# Designing a minibinder against HrgC

How does a small helical protein grip a surface that is mostly oily but partly charged? This site on the bacterial protein HrgC is rich in phenylalanine and aliphatic side chains, with arginine and glutamate among them. A binder has to cover the nonpolar surface while leaving polar groups either paired or in water.

The structures and binding outcomes described here are all computer predictions, not measurements.

Target sequence: MAREVFLKNNMGVVKSGYVGFSWTVFFFGCFAPLFRGNFSWFLIMAFVGIVRVIAERLPPEYYASSNGQMWFSIIFIVIHLFFSFTYNKFYTQGLIGKGFYPADNVSELLLKKYRIL

Starting binder, 68 residues: SERERAFMRFLRVNDELIKAQGEGLVLLIRQYVLGENVPEEIAEQIEYVAALQAELRDAIRQLEEALN

Co-folded model of the target and the binder:
Amino acid sequence: MAREVFLKNNMGVVKSGYVGFSWTVFFFGCFAPLFRGNFSWFLIMAFVGIVRVIAERLPPEYYASSNGQMWFSIIFIVIHLFFSFTYNKFYTQGLIGKGFYPADNVSELLLKKYRIL
Amino acid sequence: SERERAFMRFLRVNDELIKAQGEGLVLLIRQYVLGENVPEEIAEQIEYVAALQAELRDAIRQLEEALN
């Protein structure tokens, strides 16, 4: 479960960051970064999603081995889980790169625990 | 076994959700980039994704129970 952290910048803008597993990426895929305005991650995840759709539309004879079809599906599940585990870290690191810093001590400790700082 | 069935269901539902999200993106490209008019297909896909999300939550619950 993702833990919320609070970051602020020198202009007084406060934004939520997250550390840990992203349930929003897990359930919403590329649409999670899209809704957050993170277009780079949207494009990365969208590309992976399009590849999965193209693969589903390949002729059945391409998957003559049933094991091949299963392993292909498992590979994409692993990729999806990888995005779910890493997205919050990258998003929060991106906020730090834009000049945001921890808004309170608990947020600072959590960011250090998850190696974002 | 129950653990194996729960795990296979989790994999199957998770894969279906990944595909459904990709199909949703294809529909958005068709609607807004290619100039097609597919609002009903988009609405149906949104509902299908929501149903798969609920199914995935249940598959996770079933897997957790099987692991106890």
């Amino acid at each position: 479960m993702a833990r919320e952290v609070f970051l602020k910048n020198n202009m007084g803008v406060v934004k939520s960051g997250y550390v840990g597993f992203s349930w929003t990426v897990f359930f919403f895929g590329c649409f999670a970064p899209l809704f957050r305005g993170n277009f780079s991650w949207f494009l990365i995840m969208a590309f992976v999603g399009i590849v999965r759709v193209i693969a589903e539309r390949l002729p059945p004879e391409y998957y003559a081995s049933s094991n091949g079809q299963m392993w292909f599906s498992i590979i994409f599940i692993v990729i999806h889980l990888f995005f779910s585990f890493t997205y919050n870290k990258f998003y929060t690191q991106g906020l730090i790169g834009k000049g945001f810093y921890p808004a309170d001590n608990v947020s600072e400790l959590l960011l250090k625990k998850y190696r974002i700082l | 076994s129950e653990r194996e069935r729960a795990f296979m269901r989790f994999l199957r539902v998770n894969d279906e959700l990944i595909k459904a999200q990709g199909e949703g993106l294809v529909l958005l490209i068709r609607q807004y980039v290619l100039g097609e008019n597919v609002p009903e297909e988009i609405a149906e896909q949104i509902e299908y994704v929501a149903a798969l999300q609920a199914e995935l939550r249940d598959a996770i619950r079933q897997l957790e129970e099987a692991l106890n």

The binder's helix 1 makes most of the contacts, while helix 2 lies against the target's Phe26, Phe27 and Phe28. Each step applies script-chosen mutations to the running best, initially the starting binder, and is judged against it.

## The middle of helix 1 and its surroundings

Step 1. What is the expected effect of E23F with I60Y?

Result: The pair is expected to diminish binding greatly. Binder Glu23 normally rests on target Val53 and forms a salt bridge with target Arg57, while binder Ile60 meets target Phe26. The mutant has no reliable modelled placement, so neither new ring can be singled out.

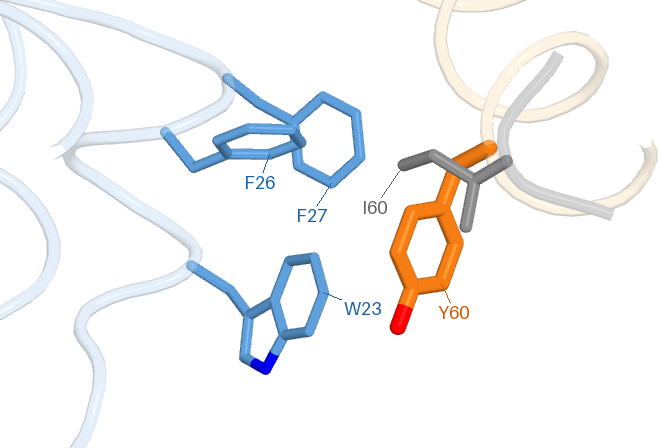
I60Y near target Trp23, Phe26 and Phe27, with the old side chain gray, the new one orange and target residues blue. Only one of the repeated predictions is pictured each time, with dashes for its possible hydrogen bonds; only those that persist from model to model count as bonds in the text.

Step 2. Do G22K and E23W favour binding or disfavour it?

Result: They strongly disfavour predicted binding, and no dependable complex emerges. Binder Gly22 just grazes target Gly49 and Val53. Lysine adds bulk and positive charge near the target's arginines while tryptophan removes an acid, so crowding or repulsion may contribute.

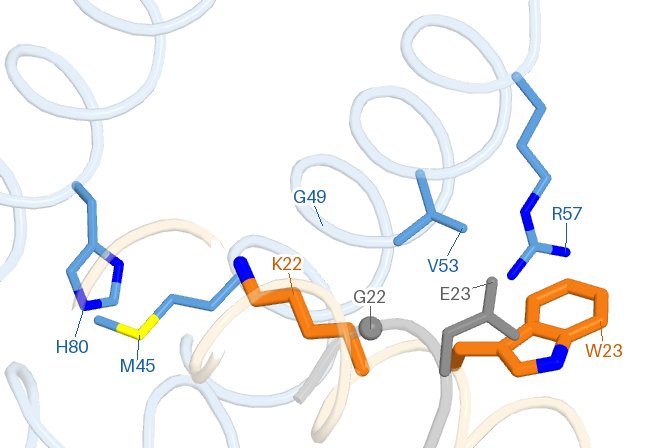
G22K and E23W beside target Gly49, Val53 and Arg57.

Step 3. What is the binding outcome of G22F alone?

Result: A large predicted reduction. The bound arrangement becomes uncertain, this time through a single mutation. A rigid ring probably fits poorly where the binder's helix passes target Gly49 and Val53.

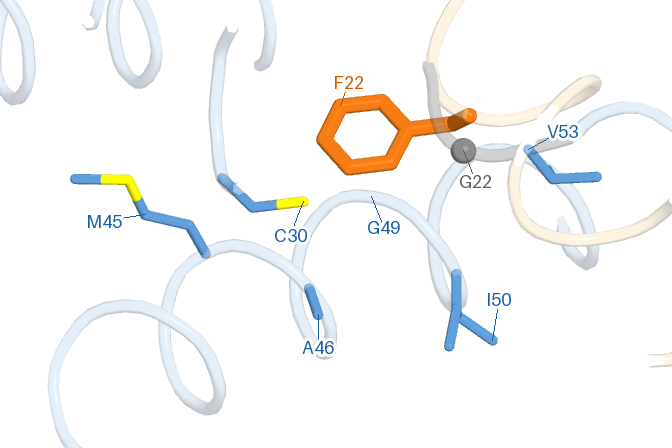
G22F among target Ala46, Gly49, Ile50 and Val53.

Step 4. Do L11F and V26L damage the interface?

Result: No, predicted binding holds about level. Binder Phe11 leans on target Ile77 as leucine does. Binder Leu26 settles against target Ile50 and Val53, where valine only skims the surface. The added contact brings no clear gain, and the starting binder remains the running best.

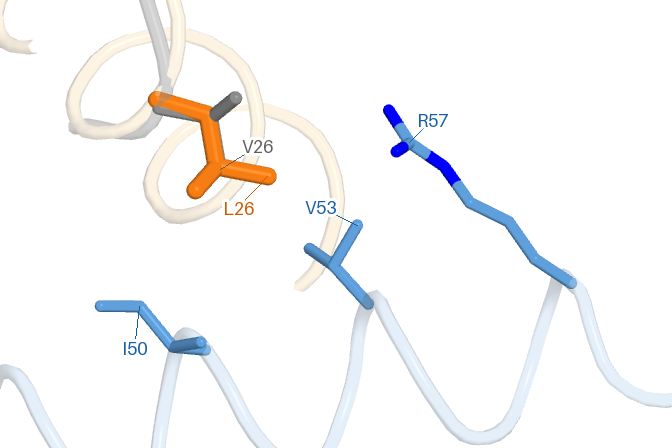
V26L with target Ile50, Val53 and Arg57.

Step 5. How are E23N and L25E expected to affect binding?

Result: They are expected to weaken it severely, with no trustworthy bound structure. Binder Leu25 occupies a nonpolar patch formed by target Phe42, Ala46 and Ile50. Burying a carboxylate there is probably costly, although the simultaneous loss of the charge on binder Glu23 prevents a clean attribution.

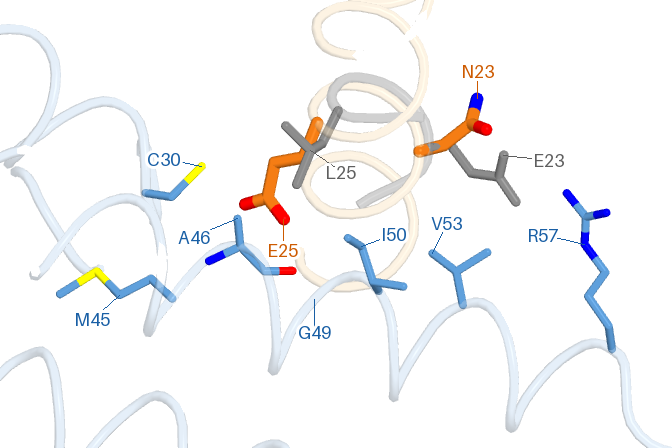
L25E and E23N near target Ala46, Ile50, Val53 and Arg57.

Step 6. Does Q21R with E23D help or hinder binding?

Result: It is predicted to hinder binding greatly. Binder Gln21 hydrogen-bonds to the backbone of target Phe27 and lies against target Phe28. Arginine may be too long for that spot, and aspartate may present its charge poorly, but the mutant's placement is too uncertain to tell.

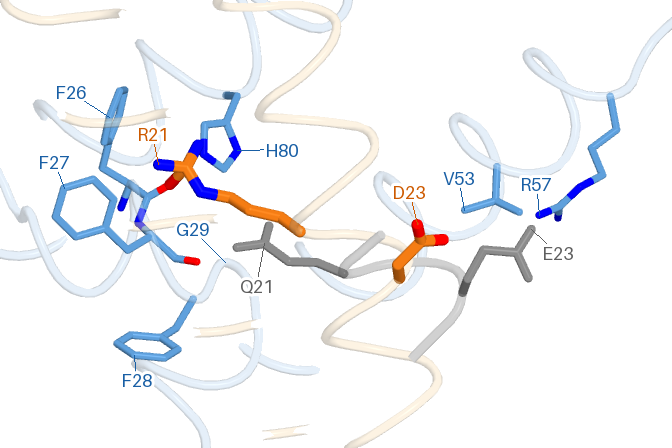
Q21R and E23D with target Phe27, Phe28, Val53 and Arg57.

## Nonpolar contacts along helix 1

Step 7. What happens to binding with L11A and E23D?

Result: A steep predicted drop, without a credible docked structure. Alanine probably gives up the contact between binder Leu11 and target Ile77. E23D also appears in step 6, which makes it a suspect, but neither step tests it alone.

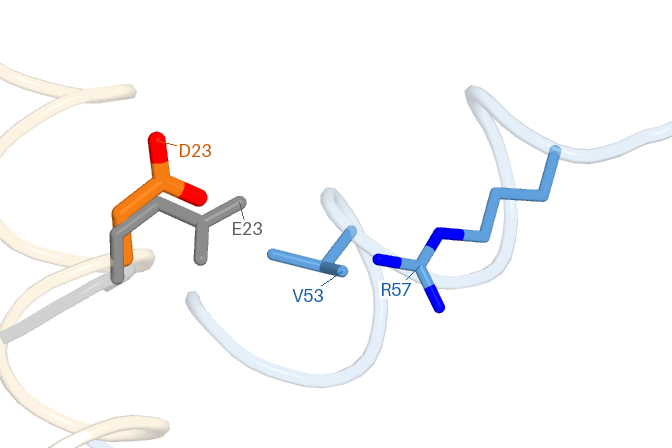
E23D beside target Val53 and Arg57.

Step 8. Does L28M harm the interface?

Result: No, binding is predicted to stay about the same. Binder Leu28 sits against target Phe31, which methionine only brushes. A looser contact seems tolerable here, but the mutation is not kept.

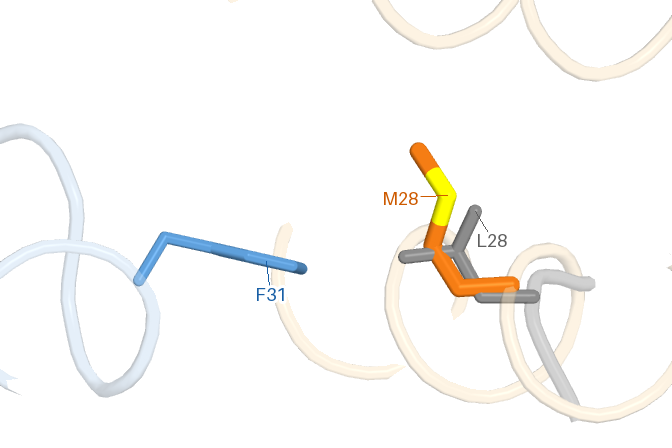
L28M next to target Phe31.

Step 9. What effect should we expect from I18Y with K19R?

Result: Expect much weaker binding. Binder Ile18 nestles among target Arg52, Ile77 and His80, and binder Lys19 forms a salt bridge with target Glu56. Tyrosine may overfill the isoleucine's space, though there is no reliable mutant complex to confirm this. The starting binder is still the running best.

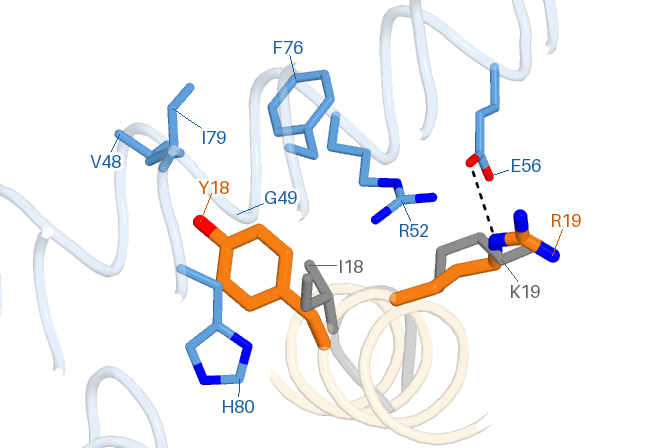
I18Y and K19R near target Arg52, Glu56, Phe76 and His80.

Step 10. Do L11F and N14Y favour binding or disfavour it?

Result: They favour predicted binding, and both enter the running best. Binder Asn14 rests only on target Ile77. Tyrosine also reaches target Phe26, His80 and Leu81, and hydrogen-bonds to that phenylalanine's backbone. Binder Phe11 stays on target Ile77. Elsewhere, binder Val26 gains contact with target Val53, and binder Ile18 loses target Arg52.

Since L11F belongs to the neutral pair in step 4, tyrosine is the likelier contributor, perhaps because it offers both a broad ring and a hydrogen-bonding group. Neither mutation is isolated, however.

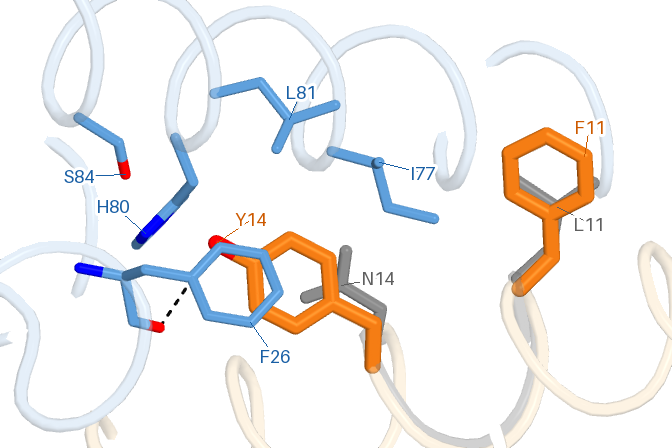
N14Y and L11F with target Phe26, Ile77, His80 and Leu81.

## Outside the contact surface

Step 11. What is the binding outcome of E4P with A51S?

Result: A predicted improvement, and both mutations are carried forward. Neither binder position 4 in helix 1 nor position 51 in helix 2 touches the target consistently, before or after. The contacts do not explain this gain.

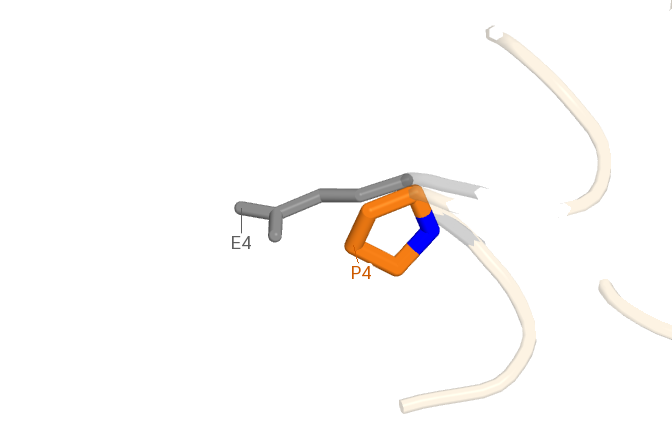
E4P, with no target residue close enough to be drawn.

## Polar contacts and their neighbours

Step 12. Do G22E and E23M damage the interface?

Result: No, modelled binding is about unchanged, and the pair is not kept. Binder Glu22 presses against target Gly49 and Arg52, while binder Met23 gives up the salt bridge to target Arg57. Binder Tyr14 also loses its hydrogen bond. Position 22 can evidently accept a side chain, and the nearby arginine may make an acidic one easier to accommodate.

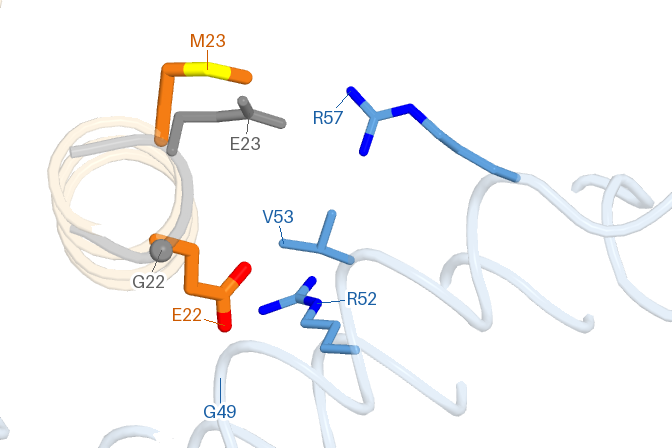
G22E and E23M beside target Gly49, Arg52, Val53 and Arg57.

Step 13. What is the expected effect of Q21N?

Result: It is expected to enhance binding, and it joins the running best. Binder Asn21 keeps the hydrogen bond to the backbone of target Phe27 but lets go of target Phe28. Meanwhile, binder Leu17, Glu23 and Ile60 pick up contacts with target Phe27, Val53 and Trp23, respectively. The shorter amide may let the helices seat more snugly.

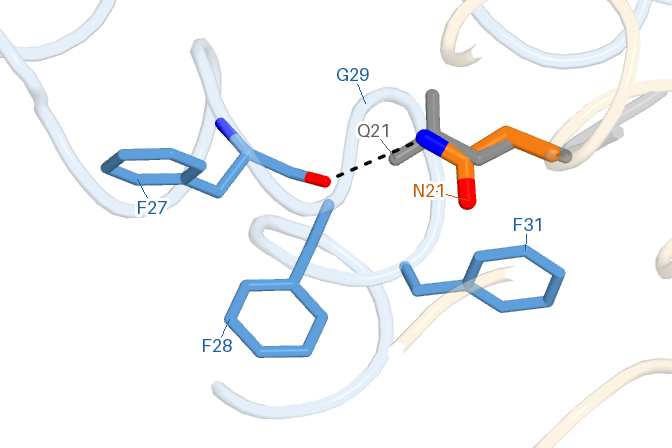
Q21N near target Phe27, Phe28, Gly29 and Phe31.

Step 14. Does F10Y with G22L work for binding or against it?

Result: Strongly against it, by prediction, leaving no well-defined complex. Binder Phe10 lies on target Phe26, where an added hydroxyl might be unwelcome. Leucine at binder position 22 also recalls the nonpolar bulk of G22F, which is enough by itself to cause a large loss in step 3.

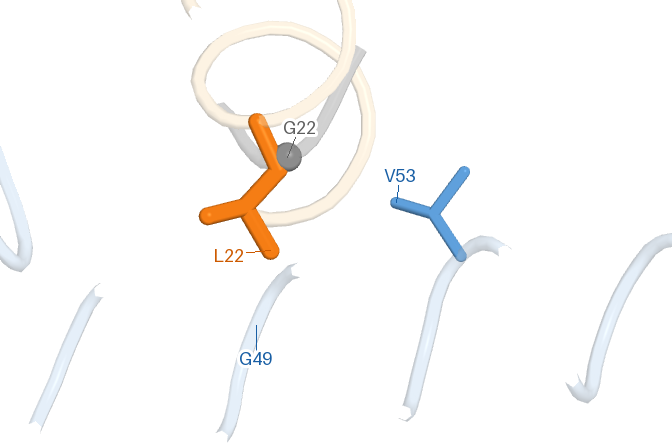
G22L facing target Gly49 and Val53.

Step 15. How does binding fare with K19R and G22D?

Result: No meaningful shift is predicted, so the running best stands. Binder Arg19 forms a salt bridge with target Glu56 but, like lysine, sits near the positive target Arg52. Binder Asp22 rests on target Gly49, so an acid again fits here. Binder Phe11 gains contacts while binder Tyr14, Glu23 and Leu25 lose some, and these changes may cancel.

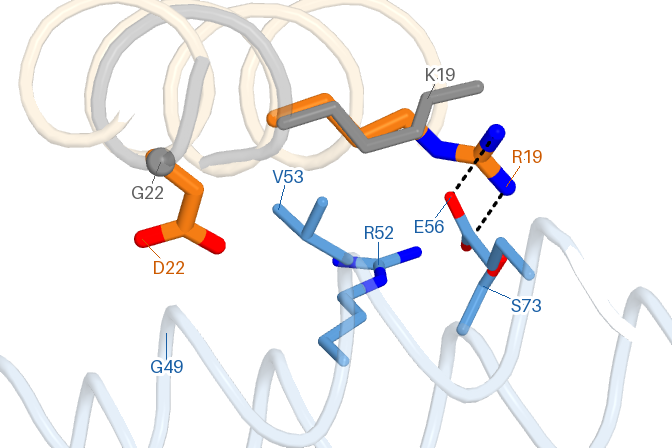
K19R and G22D with target Gly49, Arg52 and Glu56.

Step 16. Does the interface suffer from K19S with E23L?

Result: No, computed binding stays about level, and neither mutation is kept. Binder Ser19 hydrogen-bonds to target Glu56 and removes a positive charge from beside target Arg52. Binder Leu23 retains contact with target Val53 but cannot pair with target Arg57. As in step 12, that salt bridge seems dispensable, at least alongside a second mutation.

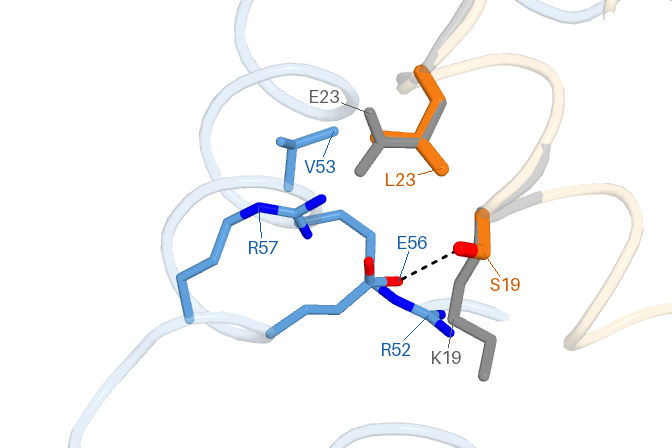
K19S and E23L near target Arg52, Val53, Glu56 and Arg57.

Step 17. What are D15S and L28R expected to do to binding?

Result: They are expected to diminish it greatly, and both are discarded. Binder Asp15 forms a salt bridge with target Arg52 and a hydrogen bond with target Ser73, and serine keeps neither. Binder Arg28 makes no lasting contact, and target Phe31 loses its packing against binder positions 25 and 28. The polar loss, the nonpolar loss or both could be responsible.

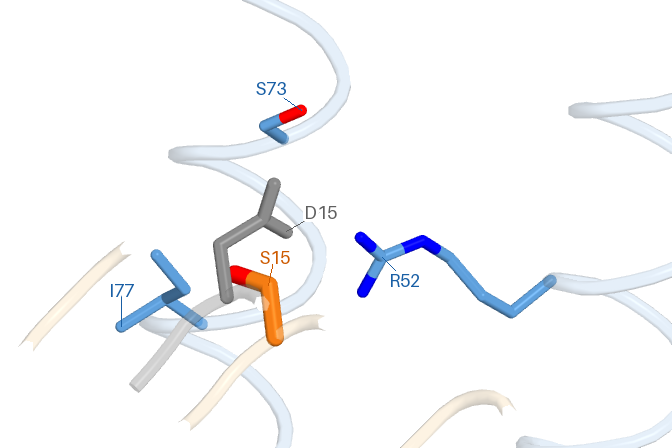
D15S beside target Arg52, Ser73 and Ile77.

## The whole interface

The best design is the one from step 13, carrying E4P, L11F, N14Y, Q21N and A51S. Its predicted binding is far better than that of the starting binder, and its interface is modelled with confidence.

Final sequence: SERPRAFMRFFRVYDELIKANGEGLVLLIRQYVLGENVPEEIAEQIEYVASLQAELRDAIRQLEEALN

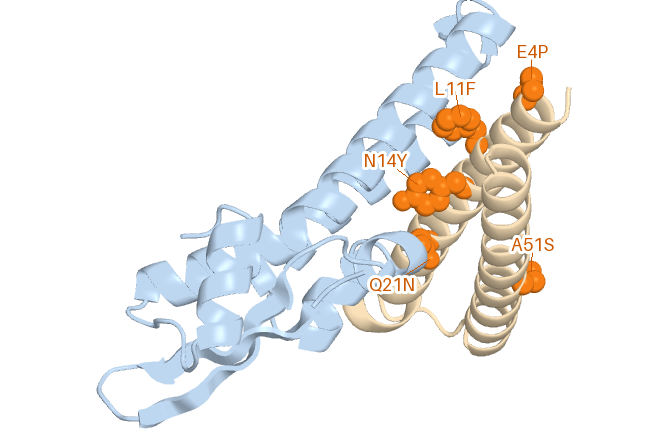
The final complex, with the target pale blue, the binder pale orange and side chains that differ from the start as orange spheres.

What does HrgC want from a binder? The predictions favour a broad nonpolar face. Binder Phe10, Leu17, Leu56 and Ile60 cover the target's Phe26 and Phe27, while binder Phe11 and Ile18 gather around target Ile77. Binder Tyr14 spans these two patches. Further along, binder Leu25 fills the patch at target Phe42, Ala46 and Ile50, and shares target Phe31 with binder Leu28.

Within that face, the favoured design places a few polar groups precisely. Asparagine at binder position 21, the only gain traced to a single mutation, joins binder Gln53 in bonding to the backbone of target Phe27. Binder Asp15 pairs with target Arg52 and Ser73. Binder positions 19 and 23 allow some variety in combination, although every pair with an aromatic residue, asparagine or aspartate at 23 fares badly.

At binder position 22, the predictions favour glycine, tolerate an acid in the pairs tried, and argue against phenylalanine and probably leucine or lysine. With less certainty, since the evidence comes from paired mutations, they also discourage charge at binder positions 25 and 28, a large ring at 18, arginine at 21 and removal of the acid at 15.